# Nanobody substitutions at the surface of RaiA

Target, the bacterial ribosome-associated translation inhibitor RaiA: MELRISARHFELEPEVKEYAEEKIMQLKKFFPDRKNKEEKFIDASLVLTLEKHRHRAELYLSIPGKKMFTKSETKDIYASIDEVSHKMERMIRDYLDKLNHHKKSVSKEMKRKEFVGEEEI

Starting nanobody, numbered sequentially along the chain: QVQLVESGGGLVQAGGSLRLSCTASGYTSGINVMAWYRQAPGKERELVAAIYTNGGTNYADSVKGRFTISRDNTKNTVSLQMDSLKPEDTAVYYCNAWVFYGDSGDGDDFWGQGTQVTVSS

Co-folded model of the target and the binder:
Amino acid sequence: MELRISARHFELEPEVKEYAEEKIMQLKKFFPDRKNKEEKFIDASLVLTLEKHRHRAELYLSIPGKKMFTKSETKDIYASIDEVSHKMERMIRDYLDKLNHHKKSVSKEMKRKEFVGEEEI
Amino acid sequence: QVQLVESGGGLVQAGGSLRLSCTASGYTSGINVMAWYRQAPGKERELVAAIYTNGGTNYADSVKGRFTISRDNTKNTVSLQMDSLKPEDTAVYYCNAWVFYGDSGDGDDFWGQGTQVTVSS
């Protein structure tokens, strides 16, 4: 998982950058693909903006076949980072649940296809 | 529905410069991210640079300081100024646009056909 962080209209302090890296890189745990040998590109981009004393965090996630986005804006940069990380985790869990449900449907279709004797995929 | 058209690729000597351009058409009002990716033969497609609606940018470490991404919102055009080119920059360069419909959720992404950049030693 690659993570890139940019800051707009303020200087990003190293402490905040390290916090954001640690917090967001935890999302990698949902995409364990090393044993399957299939390459799964997971890119994350965090864009932090300061406007009128508010910190907007925008988190973009790119995984194979899916683009995801969430944002938060608060007066506290750490709170904004926490909120987008939490929202993205929820979105990832929902996506993985849908994938599990879809795999069951495809598996049933494949079994039915074999029973009917149709040509192999 | 977004169509992307790239231009500006070609052959250049090491140390030279090229400017890539990508123009979006169709449903362009919802574009949140415009980016350049590249893929060299036998390698995985990688992010080169991205620009966001807030004007923030991200660059791959390998091109930082040499490449500059810019966006003309009035024409929905993104450009990549590539200076100090190296043979390692040889790749097909792809324009990519992300469209999201709100504060959180899935998005659509669109790709150009790609343009070849070849840097001779």

Every structure here, and every verdict on binding, comes from computational prediction rather than measurement.

## CDR3 beside target Phe69 and Thr70

Round 1. What does p.Ser104Thr do in the nanobody's CDR3?

Result: The variant ranks level with its parent, the best design so far, which stays in place. Ser104 hydrogen-bonds to target Thr70 and rests against it. Threonine preserves both interactions and also reaches target Met91, but the extra contact brings no evident gain.

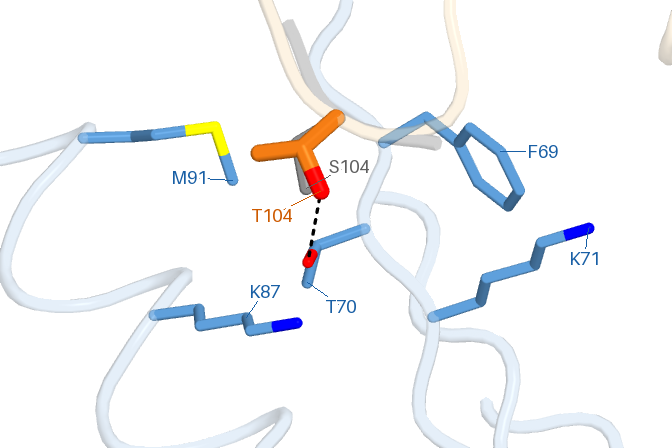
The p.Ser104Thr site near target Thr70 and Met91, with the old side chain gray, the new one orange and target residues blue, as in all close-ups. These views use one predicted model apiece and draw its polar contacts as dashes; the text counts only contacts that most of the models share.

Round 2. How does p.Phe100Asp, also in CDR3, compare?

Result: It ranks lower and is discarded. The ring of Phe100 lies against target Tyr60, Lys67, Met68 and Phe69, whereas the aspartate variant has no reliable predicted pose. A short, charged side chain probably cannot cover this largely nonpolar patch, even with a lysine nearby.

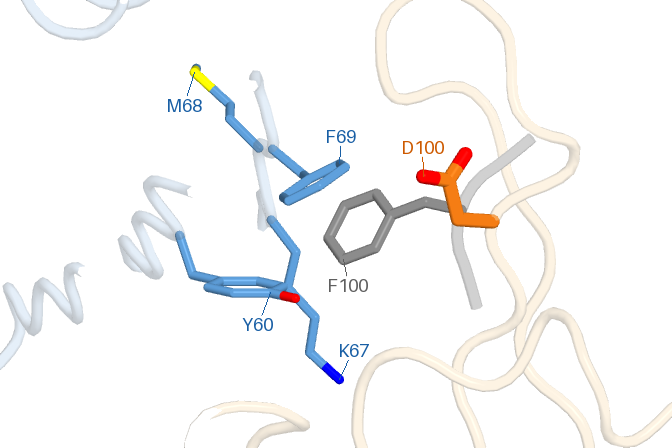
The p.Phe100Asp site with target Tyr60, Lys67, Met68 and Phe69.

## CDR2 and CDR3 on the target's strands

Round 3. What follows from p.Tyr52Asn + p.Gly55Asn in CDR2?

Result: The ranking is about the same, so the parent stays. Tyr52 hydrogen-bonds to target Ser45 and contacts Ser45, Val47 and Tyr60. Asn52 instead bonds to target Glu58 and Tyr60, while position 55 only grazes target Arg8 before and after. Elsewhere, binder Glu44 gains a salt bridge to target Lys40 and binder Thr57 a backbone bond to target Ser6, but binder Asp103 loses its backbone bond to target Lys71. These gains and losses may cancel.

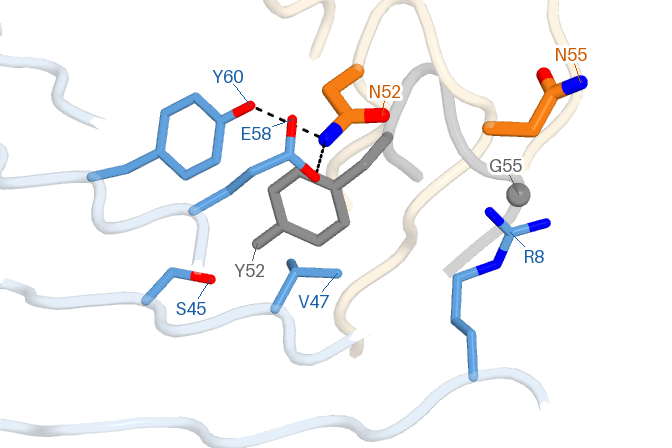
The p.Tyr52Asn + p.Gly55Asn sites with target Arg8, Ser45, Glu58 and Tyr60.

Round 4. Where does p.Phe100Trp + p.Gly107Pro in CDR3 place the design?

Result: The pair ranks lower and is dropped. In the parent, Phe100 covers the patch around target Phe69, and Gly107 forms a backbone-to-backbone hydrogen bond with target Lys67. The variant cannot be placed with confidence. Tryptophan may be too large, and proline has no backbone NH to donate, but either substitution could be responsible.

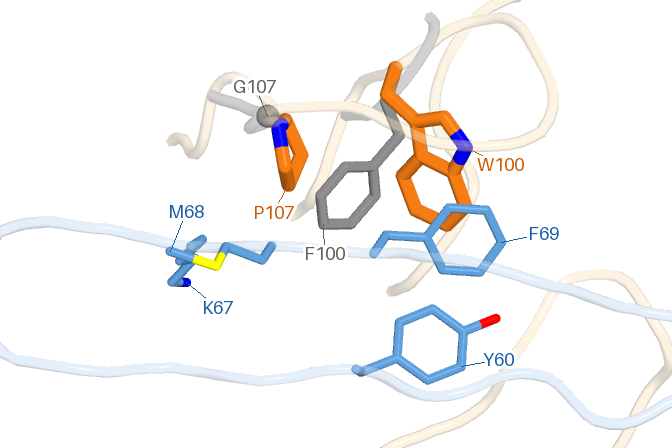
The p.Phe100Trp + p.Gly107Pro sites with target Tyr60, Lys67, Met68 and Phe69.

## CDR2 near target Arg4 and Arg8

Round 5. What is the effect of p.Asn58Glu?

Result: There is no real change in rank, and Asn58 stays. The asparagine leans on target Arg4; glutamate does too, and adds a salt bridge. Meanwhile, framework Glu44 loses contact with target Phe41. Charge pairs exposed to water often contribute little, which may be the case here.

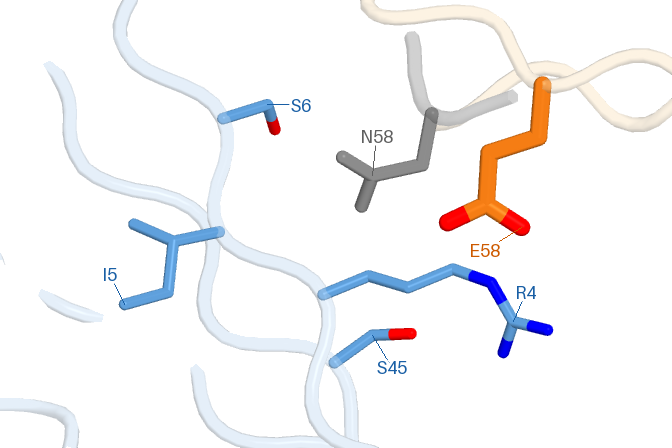
The p.Asn58Glu site with target Arg4, Ser6 and Ser45.

Round 6. How does p.Gly56Tyr fare?

Result: This variant ranks below the parent and is set aside. Gly56 makes only glancing contact with target Arg8, and with tyrosine the binding pose becomes uncertain. The loop may need glycine's backbone freedom, or it may lack room for a ring.

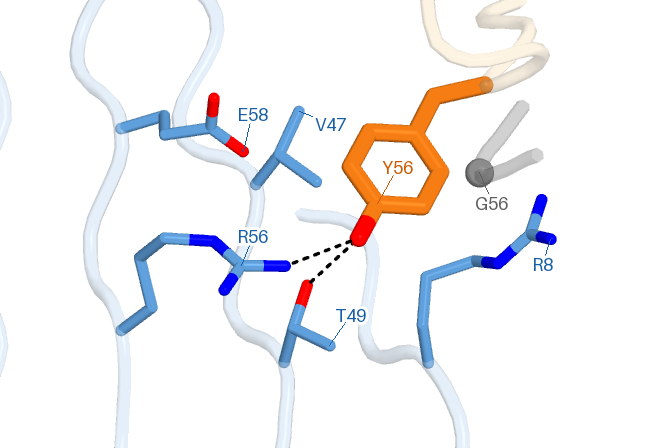
The p.Gly56Tyr site with target Arg8, Val47, Thr49 and Glu58.

Round 7. What happens with p.Gly55Ser + p.Asn58Lys?

Result: The design ranks lower, and the parent stands. Gly55 had skimmed target Arg8 and Asn58 had touched target Arg4, but no dependable pose emerges for the variant. Repulsion between lysine and that arginine is plausible, although the serine's effect cannot be separated from it.

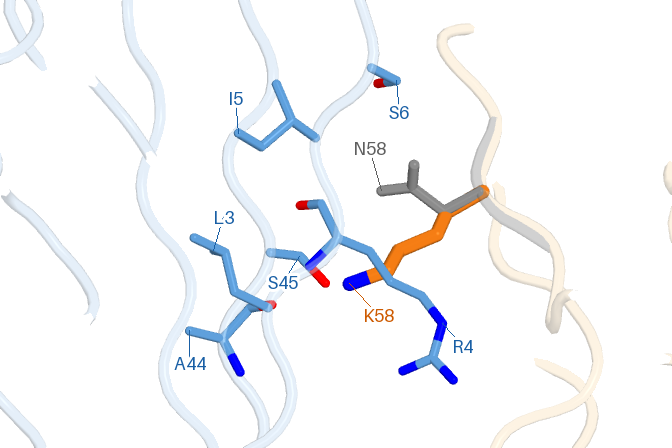
The p.Asn58Lys site, with the variant laid onto the earlier design's pose, beside target Arg4, Ser6 and Ser45.

## CDR3 along target Lys66 to Phe69

Round 8. What comes of p.Gly105Leu?

Result: Leucine ranks lower and is not kept. Gly105 pairs its backbone with that of target Phe69, and the substitution leaves no trustworthy pose. Such a close approach of two backbones may leave little space for a bulky side chain.

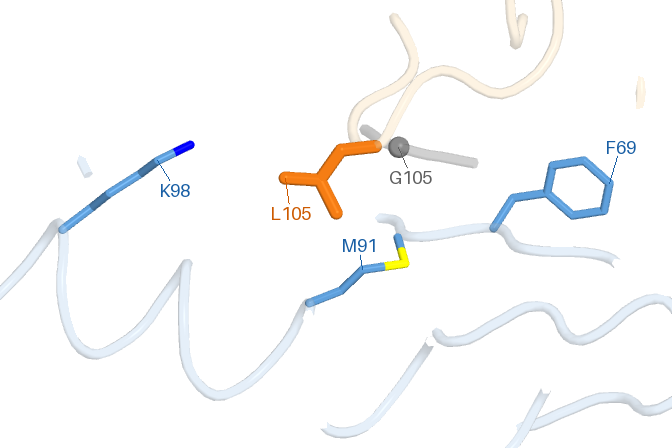
The p.Gly105Leu site with target Phe69, Met91 and Lys98.

Round 9. And what of p.Gly107Ala, two residues along?

Result: It ranks higher and becomes the parent. Alanine preserves glycine's backbone hydrogen bond with target Lys67 and adds packing against that residue, though binder Phe100 loses touch with target Met68. In this setting, a methyl group seems to fit without disturbing the backbone pairing.

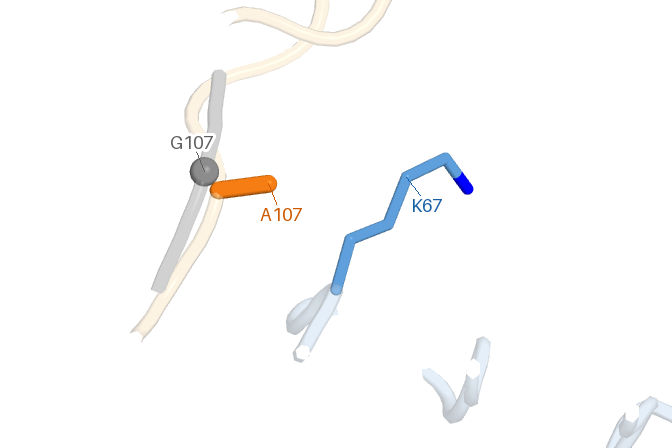
The p.Gly107Ala site with target Lys67.

Round 10. How does the design respond to p.Asp106Ile?

Result: The new design ranks higher, so Ile106 is carried forward. Asp106 touches target Lys66 and forms a salt bridge with it; isoleucine keeps only the packing. Binder Ser104 also loses its hydrogen bond to target Thr70. Lysine has a long hydrocarbon stem, and a nonpolar neighbor may suit it here better than an opposite charge that must shed water.

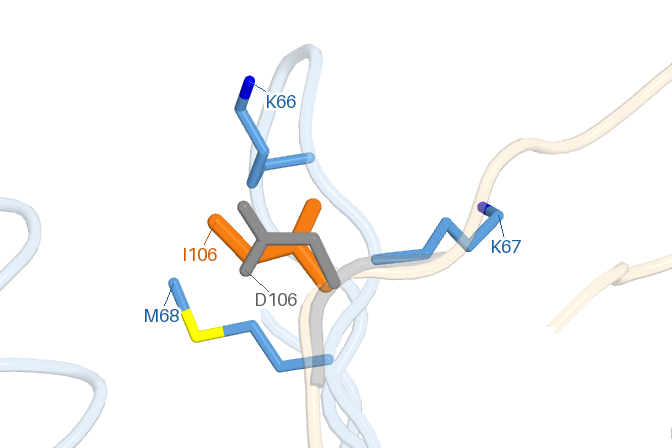
The p.Asp106Ile site with target Lys66, Lys67 and Met68.

## CDR2 facing target Ser6, Ser45 and Glu58

Round 11. Where does p.Asn54Phe + p.Thr57Leu land?

Result: It ranks alongside the parent, and neither substitution is retained. Phe54 keeps the asparagine's backbone bond to target Arg8, but trades a hydrogen bond with target Glu58 for packing against Arg56, Glu58 and Lys71. Thr57 had a backbone bond to target Ser6, whereas Leu57 makes no consistent contact. Binder Ser104 regains its bond to target Thr70. The added packing may simply offset the lost CDR2 bonds.

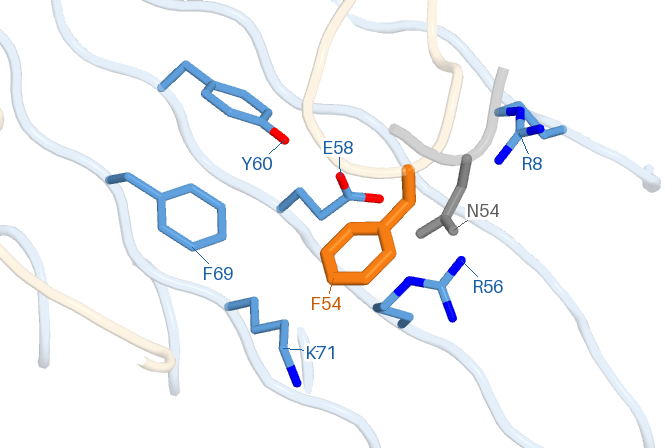
The p.Asn54Phe site with target Arg8, Arg56, Glu58 and Lys71.

Round 12. What does p.Thr57Leu do alone?

Result: On its own it ranks higher, giving a new parent. This time Leu57 holds the same backbone hydrogen bond to target Ser6 that threonine made. The contacts do not explain the gain. Comparison with round 11 suggests that Phe54 cancels the benefit in this background.

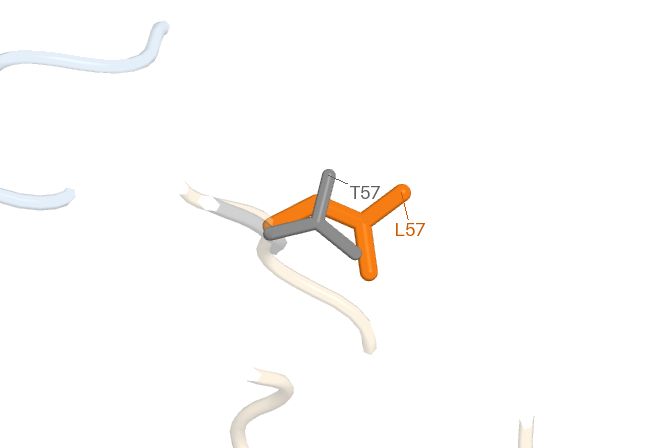
The p.Thr57Leu site, with no target residue close enough to be drawn.

Round 13. What is the outcome of p.Tyr52Phe?

Result: Phenylalanine ranks lower, and Tyr52 remains. The ring still meets target Val47 and Tyr60 and now touches Ser45, but without the hydroxyl its hydrogen bond to Ser45 is gone. Binder Asn58 bonds to that serine instead, and binder Asp103 forms a salt bridge with target Lys71 as binder Phe100 loses contact there. Position 52 seems to benefit from a hydrogen-bonding group, which asparagine also supplied in round 3.

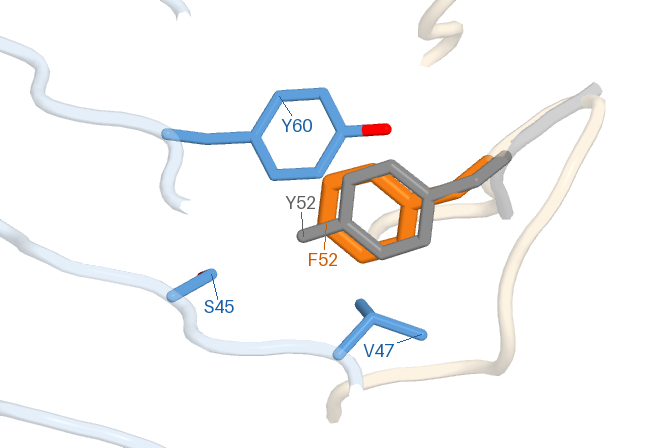
The p.Tyr52Phe site with target Ser45, Val47 and Tyr60.

## The CDR loops around target Tyr60 and Lys67

Round 14. How does p.Val33Tyr + p.Gly105Phe, spanning CDR1 and CDR3, compare?

Result: It ranks far lower and is abandoned. In the parent, Val33 sits against target Tyr60 and Gly105 bonds to the backbone of target Phe69. The variant has no convincing pose. Crowding at position 105 would agree with round 8, but the larger residue at 33 may contribute too.

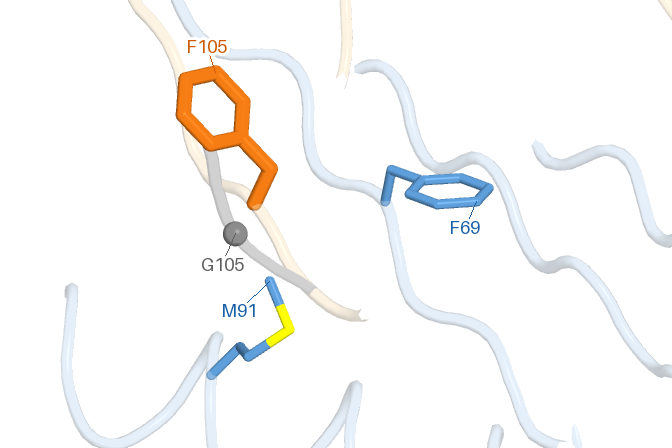
The p.Gly105Phe site with target Phe69 and Met91.

Round 15. What results from p.Asn54Phe + p.Ala107Gly, in CDR2 and CDR3?

Result: Together they rank higher, and both pass into the parent. Phe54 again keeps the backbone bond to target Arg8 and replaces the hydrogen bond to target Glu58 with packing on Arg56, Glu58 and Lys71. Gly107 retains the backbone bond to target Lys67 but gives up alanine's packing.

The pose also shifts. Binder Tyr52 gains contact with target Ser45 and binder Trp98 with target Leu61, while binder Phe100 moves from target Tyr60 and Lys71 to Lys67. Framework Glu44 leaves target Phe41. Since Phe54 brought no gain in round 11 and alanine outranked glycine in round 9, the benefit may depend on the combination; neither substitution can be credited alone.

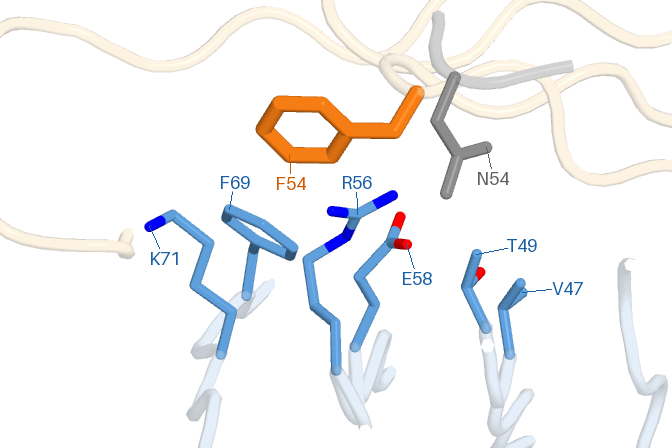
The p.Asn54Phe site with target Arg56, Glu58, Phe69 and Lys71.

Round 16. What does p.Tyr52Asn + p.Asp108Glu, again in CDR2 and CDR3, do?

Result: The variant ranks far below the parent and is rejected. Tyr52 had bonded to target Ser45 and covered Val47 and Tyr60, while Asp108 formed a salt bridge with target Lys66. Now the pose is unresolved. Asn52 was tolerated in round 3, so the cause could be the longer acid at 108, a greater reliance on tyrosine in this parent, or both.

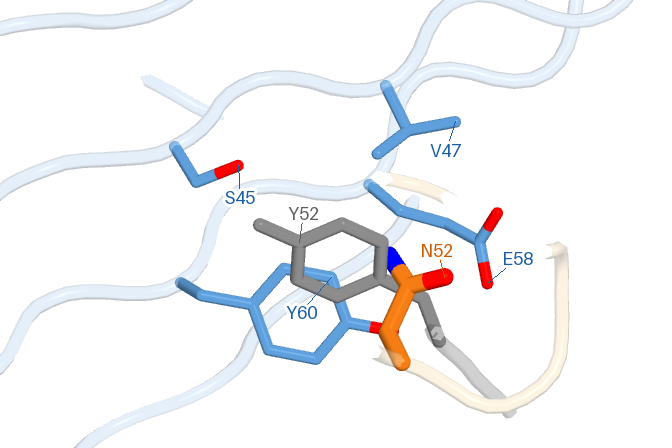
The p.Tyr52Asn site with target Ser45, Val47, Glu58 and Tyr60.

Round 17. How does p.Trp98Phe + p.Gly107His in CDR3 turn out?

Result: This pair ranks far lower, leaving the parent unchanged. Trp98 spans target Tyr60, Leu61, Ser62 and Lys67, but the smaller phenylalanine reaches only Tyr60 and Lys67. His107 keeps glycine's backbone bond to target Lys67. Binder Tyr37 and Asn96 gain hydrogen bonds to that lysine, and binder Asp103 a backbone bond to target Lys71, while binder Gly55 loses its backbone bond to target Arg8. Reduced coverage at 98 and a larger, polar residue at 107 are both possible causes.

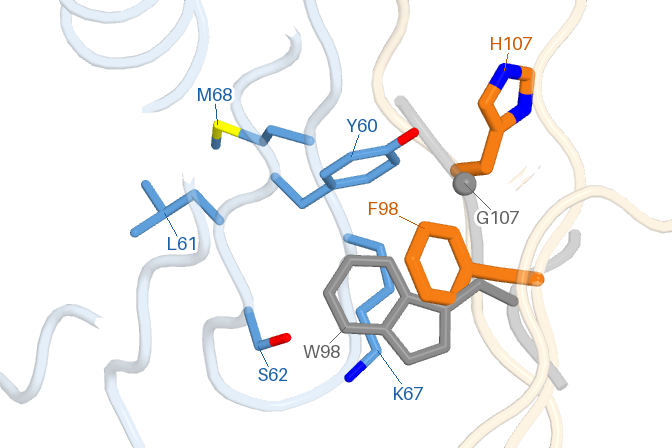
The p.Trp98Phe + p.Gly107His sites with target Tyr60, Leu61, Ser62 and Lys67.

Round 18. What is the effect of p.Gly107Ser?

Result: Serine ranks far lower, so glycine stays. The backbone bond to target Lys67 survives. Binder Tyr37 gains a hydrogen bond to that lysine, binder Asp103 gains packing and a backbone bond with target Lys71, and framework Leu47 loses contact with target Arg4. These changes do not readily explain so large a drop. Since alanine was accepted in an earlier parent, the site may dislike polar side chains or may have tightened when the pose shifted.

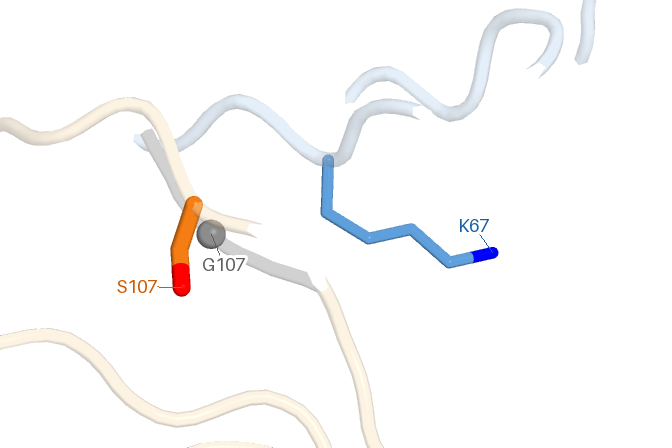
The p.Gly107Ser site with target Lys67.

## The whole interface

The best design comes from round 15 and carries p.Asn54Phe + p.Thr57Leu + p.Asp106Ile, with position 107 back at its original glycine. It ranks far higher than the starting nanobody, and its interface is predicted with confidence.

Final nanobody: QVQLVESGGGLVQAGGSLRLSCTASGYTSGINVMAWYRQAPGKERELVAAIYTFGGLNYADSVKGRFTISRDNTKNTVSLQMDSLKPEDTAVYYCNAWVFYGDSGIGDDFWGQGTQVTVSS

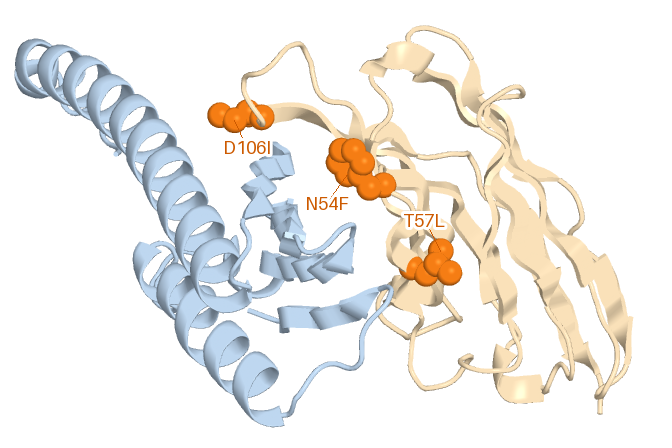
The final complex, with the target pale blue, the binder pale orange and side chains that differ from the start shown as orange spheres.

## What RaiA wants from a binder

The predictions favor a binder that pairs its backbone with the target's strands and covers their face with aromatic side chains. In CDR3, Gly105 and Gly107 bond to the backbones of target Phe69 and Lys67. Glycine is preferred at 105, and 107 suits glycine or, in an earlier parent, alanine. Binder Trp98 and Phe100 cover target residues from Tyr60 to Phe69. Nonpolar Ile106 lies against target Lys66 and Met68, while binder Asp108 and Asp109 supply salt bridges to target Lys66 and Lys67.

In CDR2, the predictions favor Tyr52, with its hydroxyl on target Ser45 and its ring on Val47 and Tyr60, the tyrosine that CDR1's Val33 also touches. Binder Phe54 packs against target Arg56, Glu58 and Lys71, though it helped only alongside the return to Gly107. The backbones of binder Phe54, Gly55 and Leu57 hold target Arg8 and Ser6, and binder Leu47 and Asn58 meet target Arg4.

The predictions argue against bulk at binder positions 56 and 105, aspartate at 100, serine at 107 and loss of the hydroxyl at 52. Proline or histidine at 107, lysine at 58 and a smaller ring at 98 are also suspect, but were tried only in pairs. An extra salt bridge or hydrogen bond does not by itself ensure stronger predicted binding.